# Design review: a nanobody against a bacterial ABM domain

An arginine stands at one edge of this site, where a helix passes close to a loop, with hydrophobic residues and glutamates farther along the surface. The target is a bacterial ABM domain-containing protein, and the binder is a nanobody, numbered sequentially. All structures and binding effects here were inferred by computation, and none was observed experimentally.

Target sequence: MAATYLNNVRVRCKEGCEDKFIAETKQWVNPEGMLDAYWAKTGERSYCFVGLWESEEKLVAARPVMIEHLNRVREFFEELSPDLGVTDPVSGSVVTHKA

Starting nanobody: QVQLQESGGGSVQAGGSLRLSCVASGSIFNLDFMDWYRQAPGKQRELVAGINSSGKTVYGDFVKGRFTISRDNAKNTVYLQMDSLKPEDTAVYYCAALRKGKGGYYDFYWGHGTQVTVSS

Predicted structure:
Amino acid sequence: MAATYLNNVRVRCKEGCEDKFIAETKQWVNPEGMLDAYWAKTGERSYCFVGLWESEEKLVAARPVMIEHLNRVREFFEELSPDLGVTDPVSGSVVTHKA
Amino acid sequence: QVQLQESGGGSVQAGGSLRLSCVASGSIFNLDFMDWYRQAPGKQRELVAGINSSGKTVYGDFVKGRFTISRDNAKNTVYLQMDSLKPEDTAVYYCAALRKGKGGYYDFYWGHGTQVTVSS
């Protein structure tokens, strides 16, 4: 099934926390409606999450689980900038899909 | 801290209507989505409807146009109008709210629930 909605979150780990953070990401189990989930390293201690979803409704329904996971890893992150804070999330409807 | 208080639950015959209300209080600055979930005995809690601060709505597939979520930002209140009720809609209905902090921190709050019972 092709994704119709996605979310993206940028974070930066505190010094010495990357291994613990990565270990937590390996415990993740996709909730209903999450087609794929990726964490990629995008720079020094910097990471980007991409979640691909069947629909926005599925993402909204999964928020309790998503927040629970965020709370477990929140201690590993530092502020990205005074303006952005600790995480930098965006989400939106898929407008173009190429397979 | 955010407190959510549901009201409007009760018993109704199949085909009837109910209107649920949920009032948010406390540290309600930056509330985003306010949602209704439900949980029937022996089942997992499931999304009924959600509405964000700008009025965008989402609905669970089972709703099929029977329920309408709405929001009064001035009163920090979310409503669920439930029409054409079926016995399968019998559940505890929970209000939930997402508070969005600067930098993407999120807090998710649950109400205590209100019982809806639909008799055949």

Initially, the binder's CDR2 met target Glu56, Glu57 and Val60, its framework covered target Val60, Ala61 and Pro64, and CDR3 reached from target Arg63 past Ile67 and Arg74 to the loop at Thr87. Each variant was compared with the parent sequence, the best design up to that point.

## 1. Positions 52 and 103

The changes p.Asn52Tyr + p.Gly103Asp were predicted to improve binding and were kept. In CDR2, Asn52 had lacked a stable contact, whereas the longer tyrosine hydrogen-bonded to target Glu56. In CDR3, Gly103 had grazed the target loop, while Asp103 made a backbone hydrogen bond to target Arg74. These gains apparently outweighed lost packing against target Arg63.

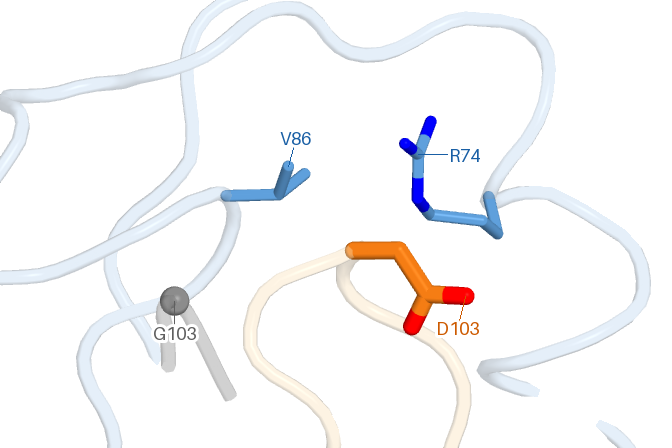
Binder p.Gly103Asp near target Arg74 and Val86, with the old binder overlaid on the new pose (old side chain gray, new orange, target blue). Each close-up shows one of several predicted models, with close polar atoms joined by dashes; a bond that most other predictions lack is treated as absent in the text.

## 2. Positions 58, 59 and 106

Predicted binding was impaired by p.Val58Met + p.Tyr59Phe + p.Tyr106Glu. In CDR2, Met58 lost valine's contact with target Glu57, while position 59 remained peripheral. In CDR3, Glu106 rested against target Arg74, abandoning tyrosine's packing on Ile67 and Leu70 and its backbone hydrogen bond to Asn71. A carboxylate probably covered that hydrophobic patch poorly.

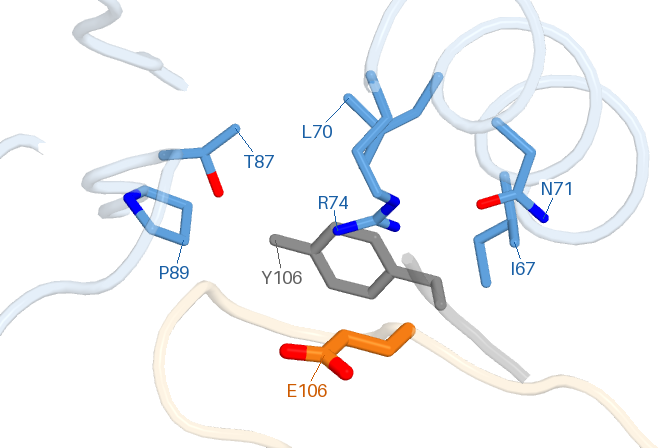
Binder p.Tyr106Glu with target Ile67, Leu70, Asn71 and Arg74.

## 3. Positions 56 and 106

The variant p.Lys56Thr + p.Tyr106Leu was also predicted to impair binding. Short, neutral threonine forfeited the CDR2 salt bridge to target Glu56. Leu106 only brushed target Ile67 and Asn71, suggesting that hydrophobicity alone could not replace the ring.

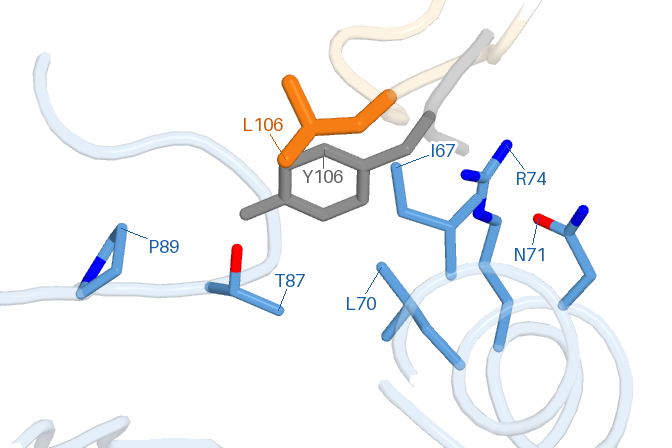
Binder p.Tyr106Leu with target Ile67, Leu70 and Asn71.

## 4. Positions 56 and 105

With p.Lys56Arg + p.Tyr105Met, predicted binding improved, giving a new parent sequence. Arginine preserved the salt bridge to target Glu56. In CDR3, Tyr105 had lain against target Asn71 and Arg74, while flexible methionine reached Leu70, Arg74, Val86 and Thr87. Binder Asp103 and Gly104 gained backbone hydrogen bonds to the target loop, suggesting a closer fit.

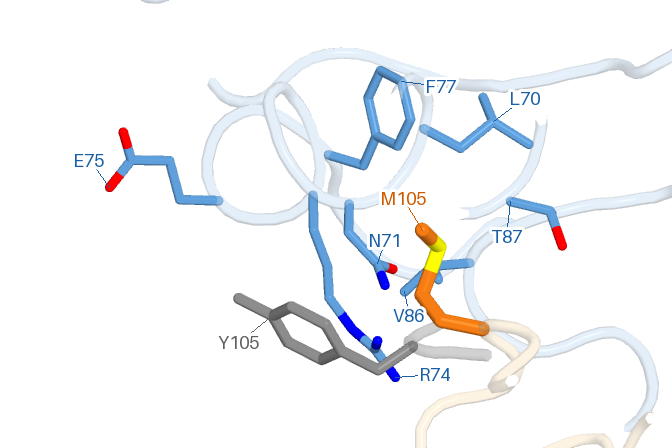
Binder p.Tyr105Met among target Leu70, Arg74, Val86 and Thr87.

## 5. Positions 33, 52 and 103

Together, p.Phe33Val + p.Tyr52Asp + p.Asp103Glu impaired modelled binding. CDR1 position 33 shifted from target Val60 to Arg63. Asp52 lost tyrosine's hydrogen bonds to target Glu56 and Arg63. Glu103 kept its charge but lost the salt bridge to target Arg74 and the backbone bond to Val86, so side-chain length probably mattered.

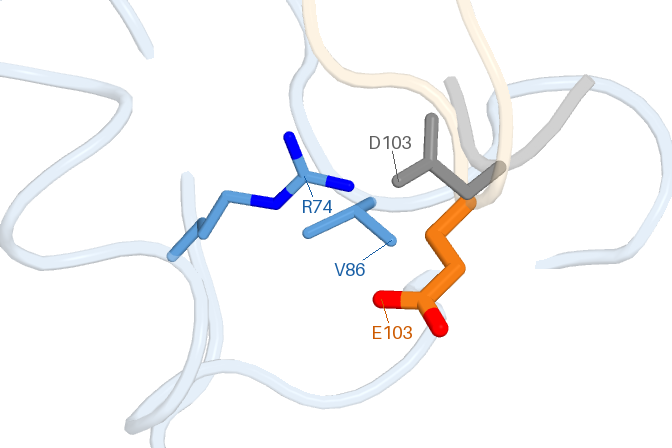
Binder p.Asp103Glu beside target Arg74 and Val86.

## 6. Positions 103 and 104

The CDR3 pair p.Asp103Gly + p.Gly104Leu was predicted to impair binding. Glycine surrendered aspartate's bonds to target Arg74 and Val86, and Leu104 lost the backbone hydrogen bond to target Thr87. A side chain at 104 may have hindered the close approach that glycine allowed.

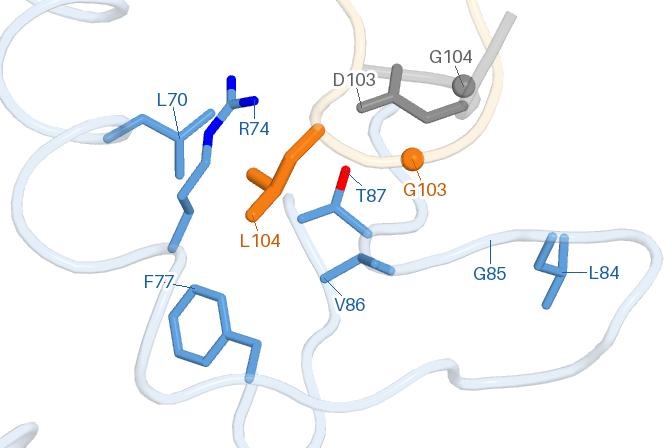
Binder p.Asp103Gly + p.Gly104Leu near target Arg74, Val86 and Thr87, with the old binder overlaid on the new pose.

## 7. Positions 58 and 105

The changes p.Val58Tyr + p.Met105Leu were predicted to impair binding severely. No reliable complex emerged, so the new contacts were unknown. Tyrosine may have crowded valine's place against target Glu56, Glu57 and Val60, or branched leucine may have fitted poorly between target Leu70 and Val86.

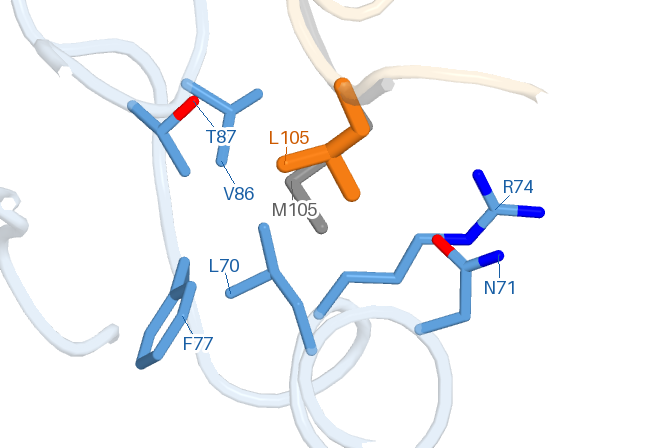
Binder p.Met105Leu with target Leu70, Arg74, Val86 and Thr87.

## 8. Positions 58 and 107

Predicted binding was greatly impaired by p.Val58Pro + p.Asp107Gly. The placement of the nanobody became uncertain. Proline could have distorted the CDR2 backbone facing target Val60, while glycine removed the CDR3 carboxylate that had paired with target Arg74.

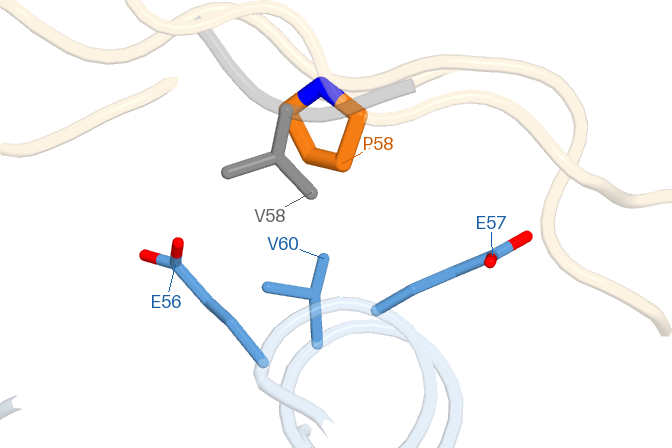
Binder p.Val58Pro with target Glu56, Glu57 and Val60.

## 9. Positions 35, 98 and 101

The combination p.Asp35Gln + p.Leu98Ala + p.Gly101Leu improved predicted binding and was carried forward. In CDR1, Asp35 had skimmed target Val60, whereas glutamine, longer and able to donate a hydrogen bond, engaged its backbone. Binder Tyr37 gained a bond to the backbone of target Ala61.

In CDR3, Ala98 relinquished most of leucine's packing on target Arg63 and Ile67, position 101 still had no lasting contact, and Asp107 lost its salt bridge. The new backbone bonds plausibly compensated, though no change was isolated.

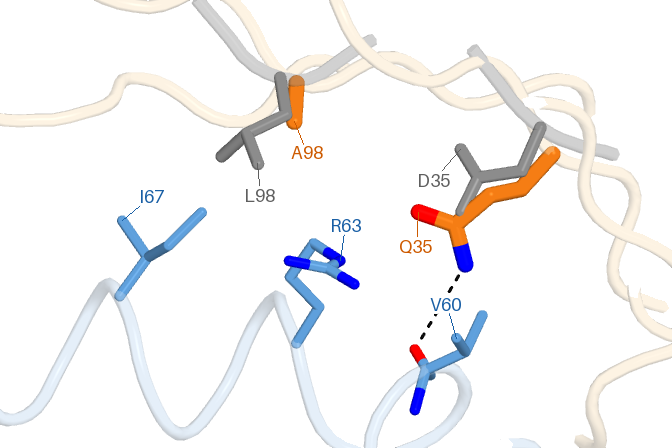
Binder p.Asp35Gln + p.Leu98Ala near target Val60, Arg63 and Ile67.

## 10. Positions 104 and 108

For p.Gly104Asp + p.Phe108Ile, the prediction was strongly impaired binding. No dependable binding geometry was found. Aspartate added bulk and charge where glycine had bonded to target Thr87, and isoleucine removed the CDR3 ring covering target Pro64 and Ile67. Either could have been responsible.

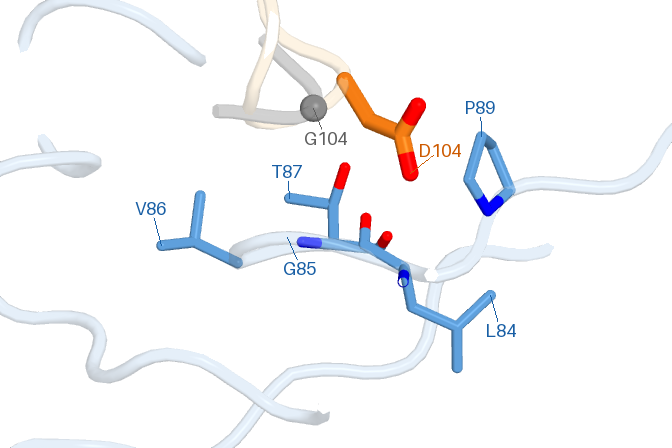
Binder p.Gly104Asp beside target Gly85, Val86 and Thr87.

## 11. Positions 52, 103 and 106

The variant p.Tyr52Gln + p.Asp103Ile + p.Tyr106Arg was predicted to impair binding heavily. Its contacts could not be assigned with confidence. It replaced the binder's partners for target Glu56, Arg74 and Ile67 at once. Isoleucine could not form a salt bridge, and arginine may have been repelled by target Arg74.

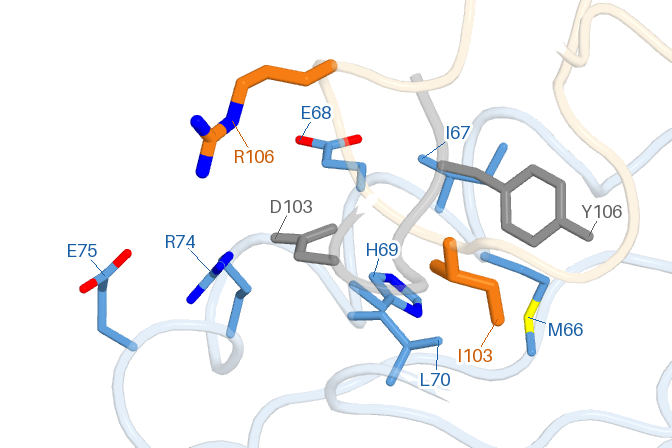
Binder p.Asp103Ile + p.Tyr106Arg near target Ile67, Leu70 and Arg74, with the variant overlaid on the earlier pose.

## 12. Positions 29, 58 and 103

Modelled binding was sharply impaired by p.Phe29Ser + p.Val58Ile + p.Asp103Gly. CDR1 position 29 stayed off the interface, and Ile58 retained valine's contacts. Gly103 bonded to target Thr87 instead of Val86 and lost the salt bridge to Arg74, the most evident cost.

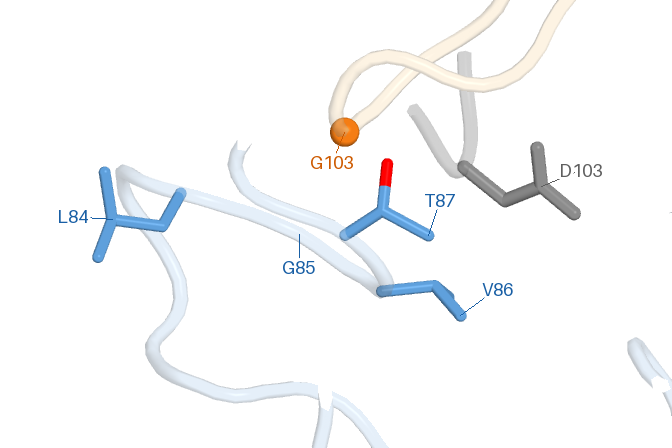
Binder p.Asp103Gly near target Val86 and Thr87, with the old binder overlaid on the new pose.

## 13. Positions 29, 106 and 107

The changes p.Phe29Ser + p.Tyr106His + p.Asp107Glu were predicted to improve binding and entered the parent sequence. Histidine kept a ring against target Ile67 and restored the backbone hydrogen bond to Asn71, while binder Tyr37 regained target Pro64. Ser29 made no persistent contact, and Glu107 lost aspartate's faint touch on target Ile67. The compact ring was a plausible but unproven contributor.

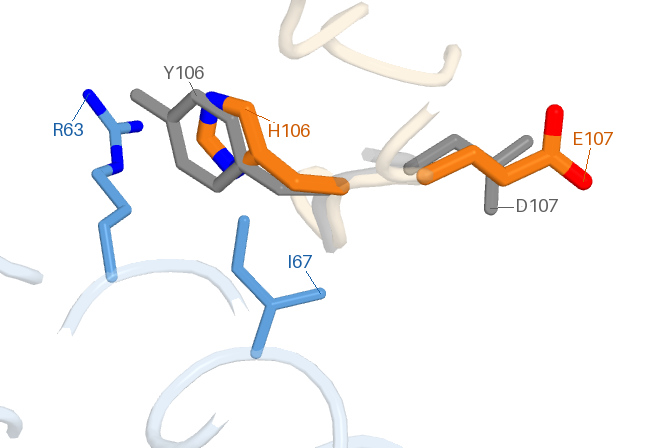
Binder p.Tyr106His + p.Asp107Glu near target Arg63 and Ile67.

## 14. Position 56

On its own, the reversion p.Arg56Lys improved predicted binding and was retained. Either residue formed the salt bridge to target Glu56. Binder Gln35 recovered its bond to the backbone of target Val60, which had lapsed, while Leu47 left target Glu57. These shifts did not clearly explain the preference, but the result suggested that methionine had driven the gain in variant 4.

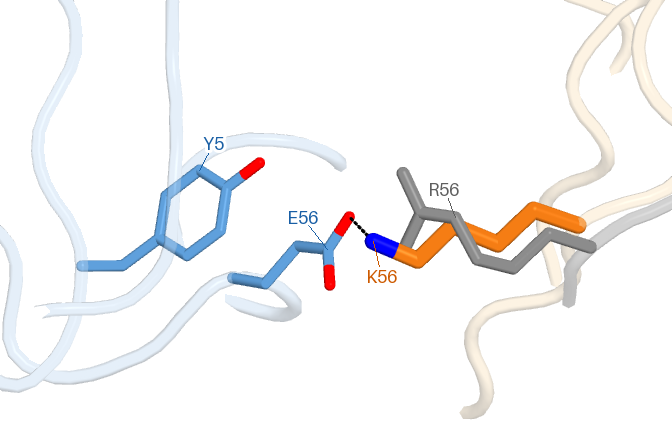
Binder p.Arg56Lys with target Tyr5 and Glu56.

## 15. Positions 52 and 103

A large predicted impairment of binding followed p.Tyr52Phe + p.Asp103Ser. Without the hydroxyl, Phe52 lost the hydrogen bond to target Glu56. Neutral Ser103 only grazed target Arg74 and Val86, and binder Gln35 and Met105 also lost contacts. Small deletions of polar chemistry thus appeared to loosen both ends of the interface.

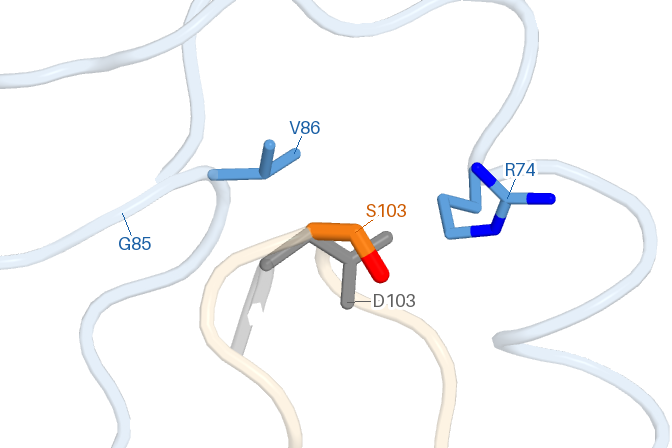
Binder p.Asp103Ser near target Arg74, Gly85 and Val86.

## 16. Positions 52, 58 and 108

The combination p.Tyr52Phe + p.Val58Ile + p.Phe108Pro was predicted to impair binding markedly. Phe52 leaned on target Val60 instead of bonding to Glu56, and Ile58 again matched valine's contacts. Pro108 kept target Ile67 but uncovered Arg63 and Pro64, probably for lack of a broad aromatic face.

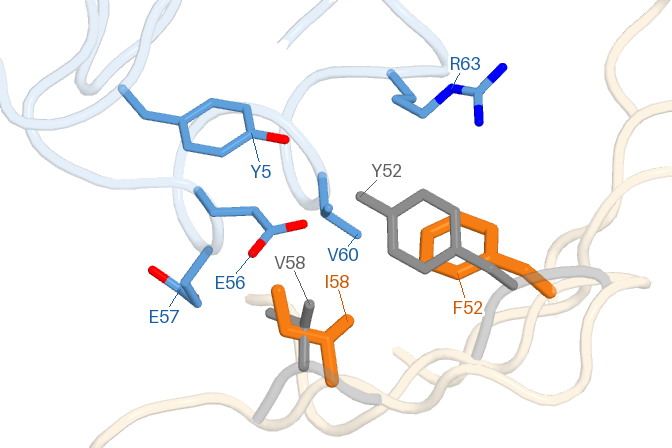
Binder p.Val58Ile + p.Tyr52Phe with target Glu56, Glu57, Val60 and Arg63.

## The resulting design

Variant 14 was the best overall, with a confidently modelled interface and predicted binding far better than at the start.

Final nanobody: QVQLQESGGGSVQAGGSLRLSCVASGSISNLDFMQWYRQAPGKQRELVAGIYSSGKTVYGDFVKGRFTISRDNAKNTVYLQMDSLKPEDTAVYYCAAARKLKDGMHEFYWGHGTQVTVSS

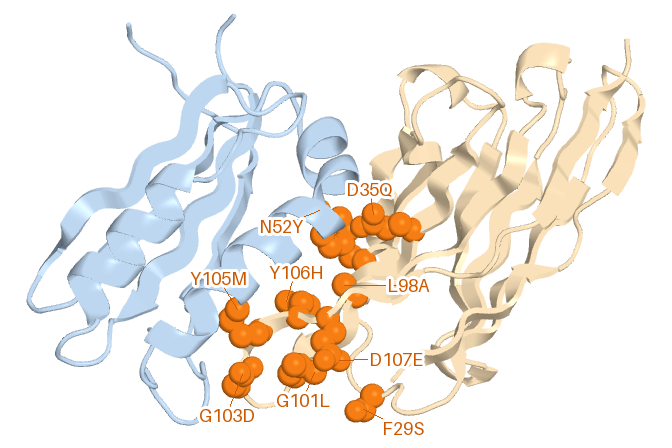
The final complex, with the target pale blue, the binder pale orange and side chains differing from the start as orange spheres.

The predictions favored polar anchors at both ends of the site. Target Glu56 was best served by a tyrosine hydroxyl at binder position 52 and lysine at 56. Target Arg74 and the Val86 backbone favored aspartate at 103, next to glycine at 104 and a flexible methionine at 105.

Between those anchors, the predictions favored small valine at 58, glutamine at 35 bonding to target Val60 and Arg63, and rings at 106 and 108 over target Ile67 and Pro64. Framework Tyr37, Leu47 and Trp110 completed the surface.

They disfavored removing the hydroxyl at 52 or the positive charge at 56, lengthening or neutralizing Asp103, adding a side chain at 104, replacing Val58, and losing either ring. Most of these preferences came from combined changes and remained inferences about the individual positions.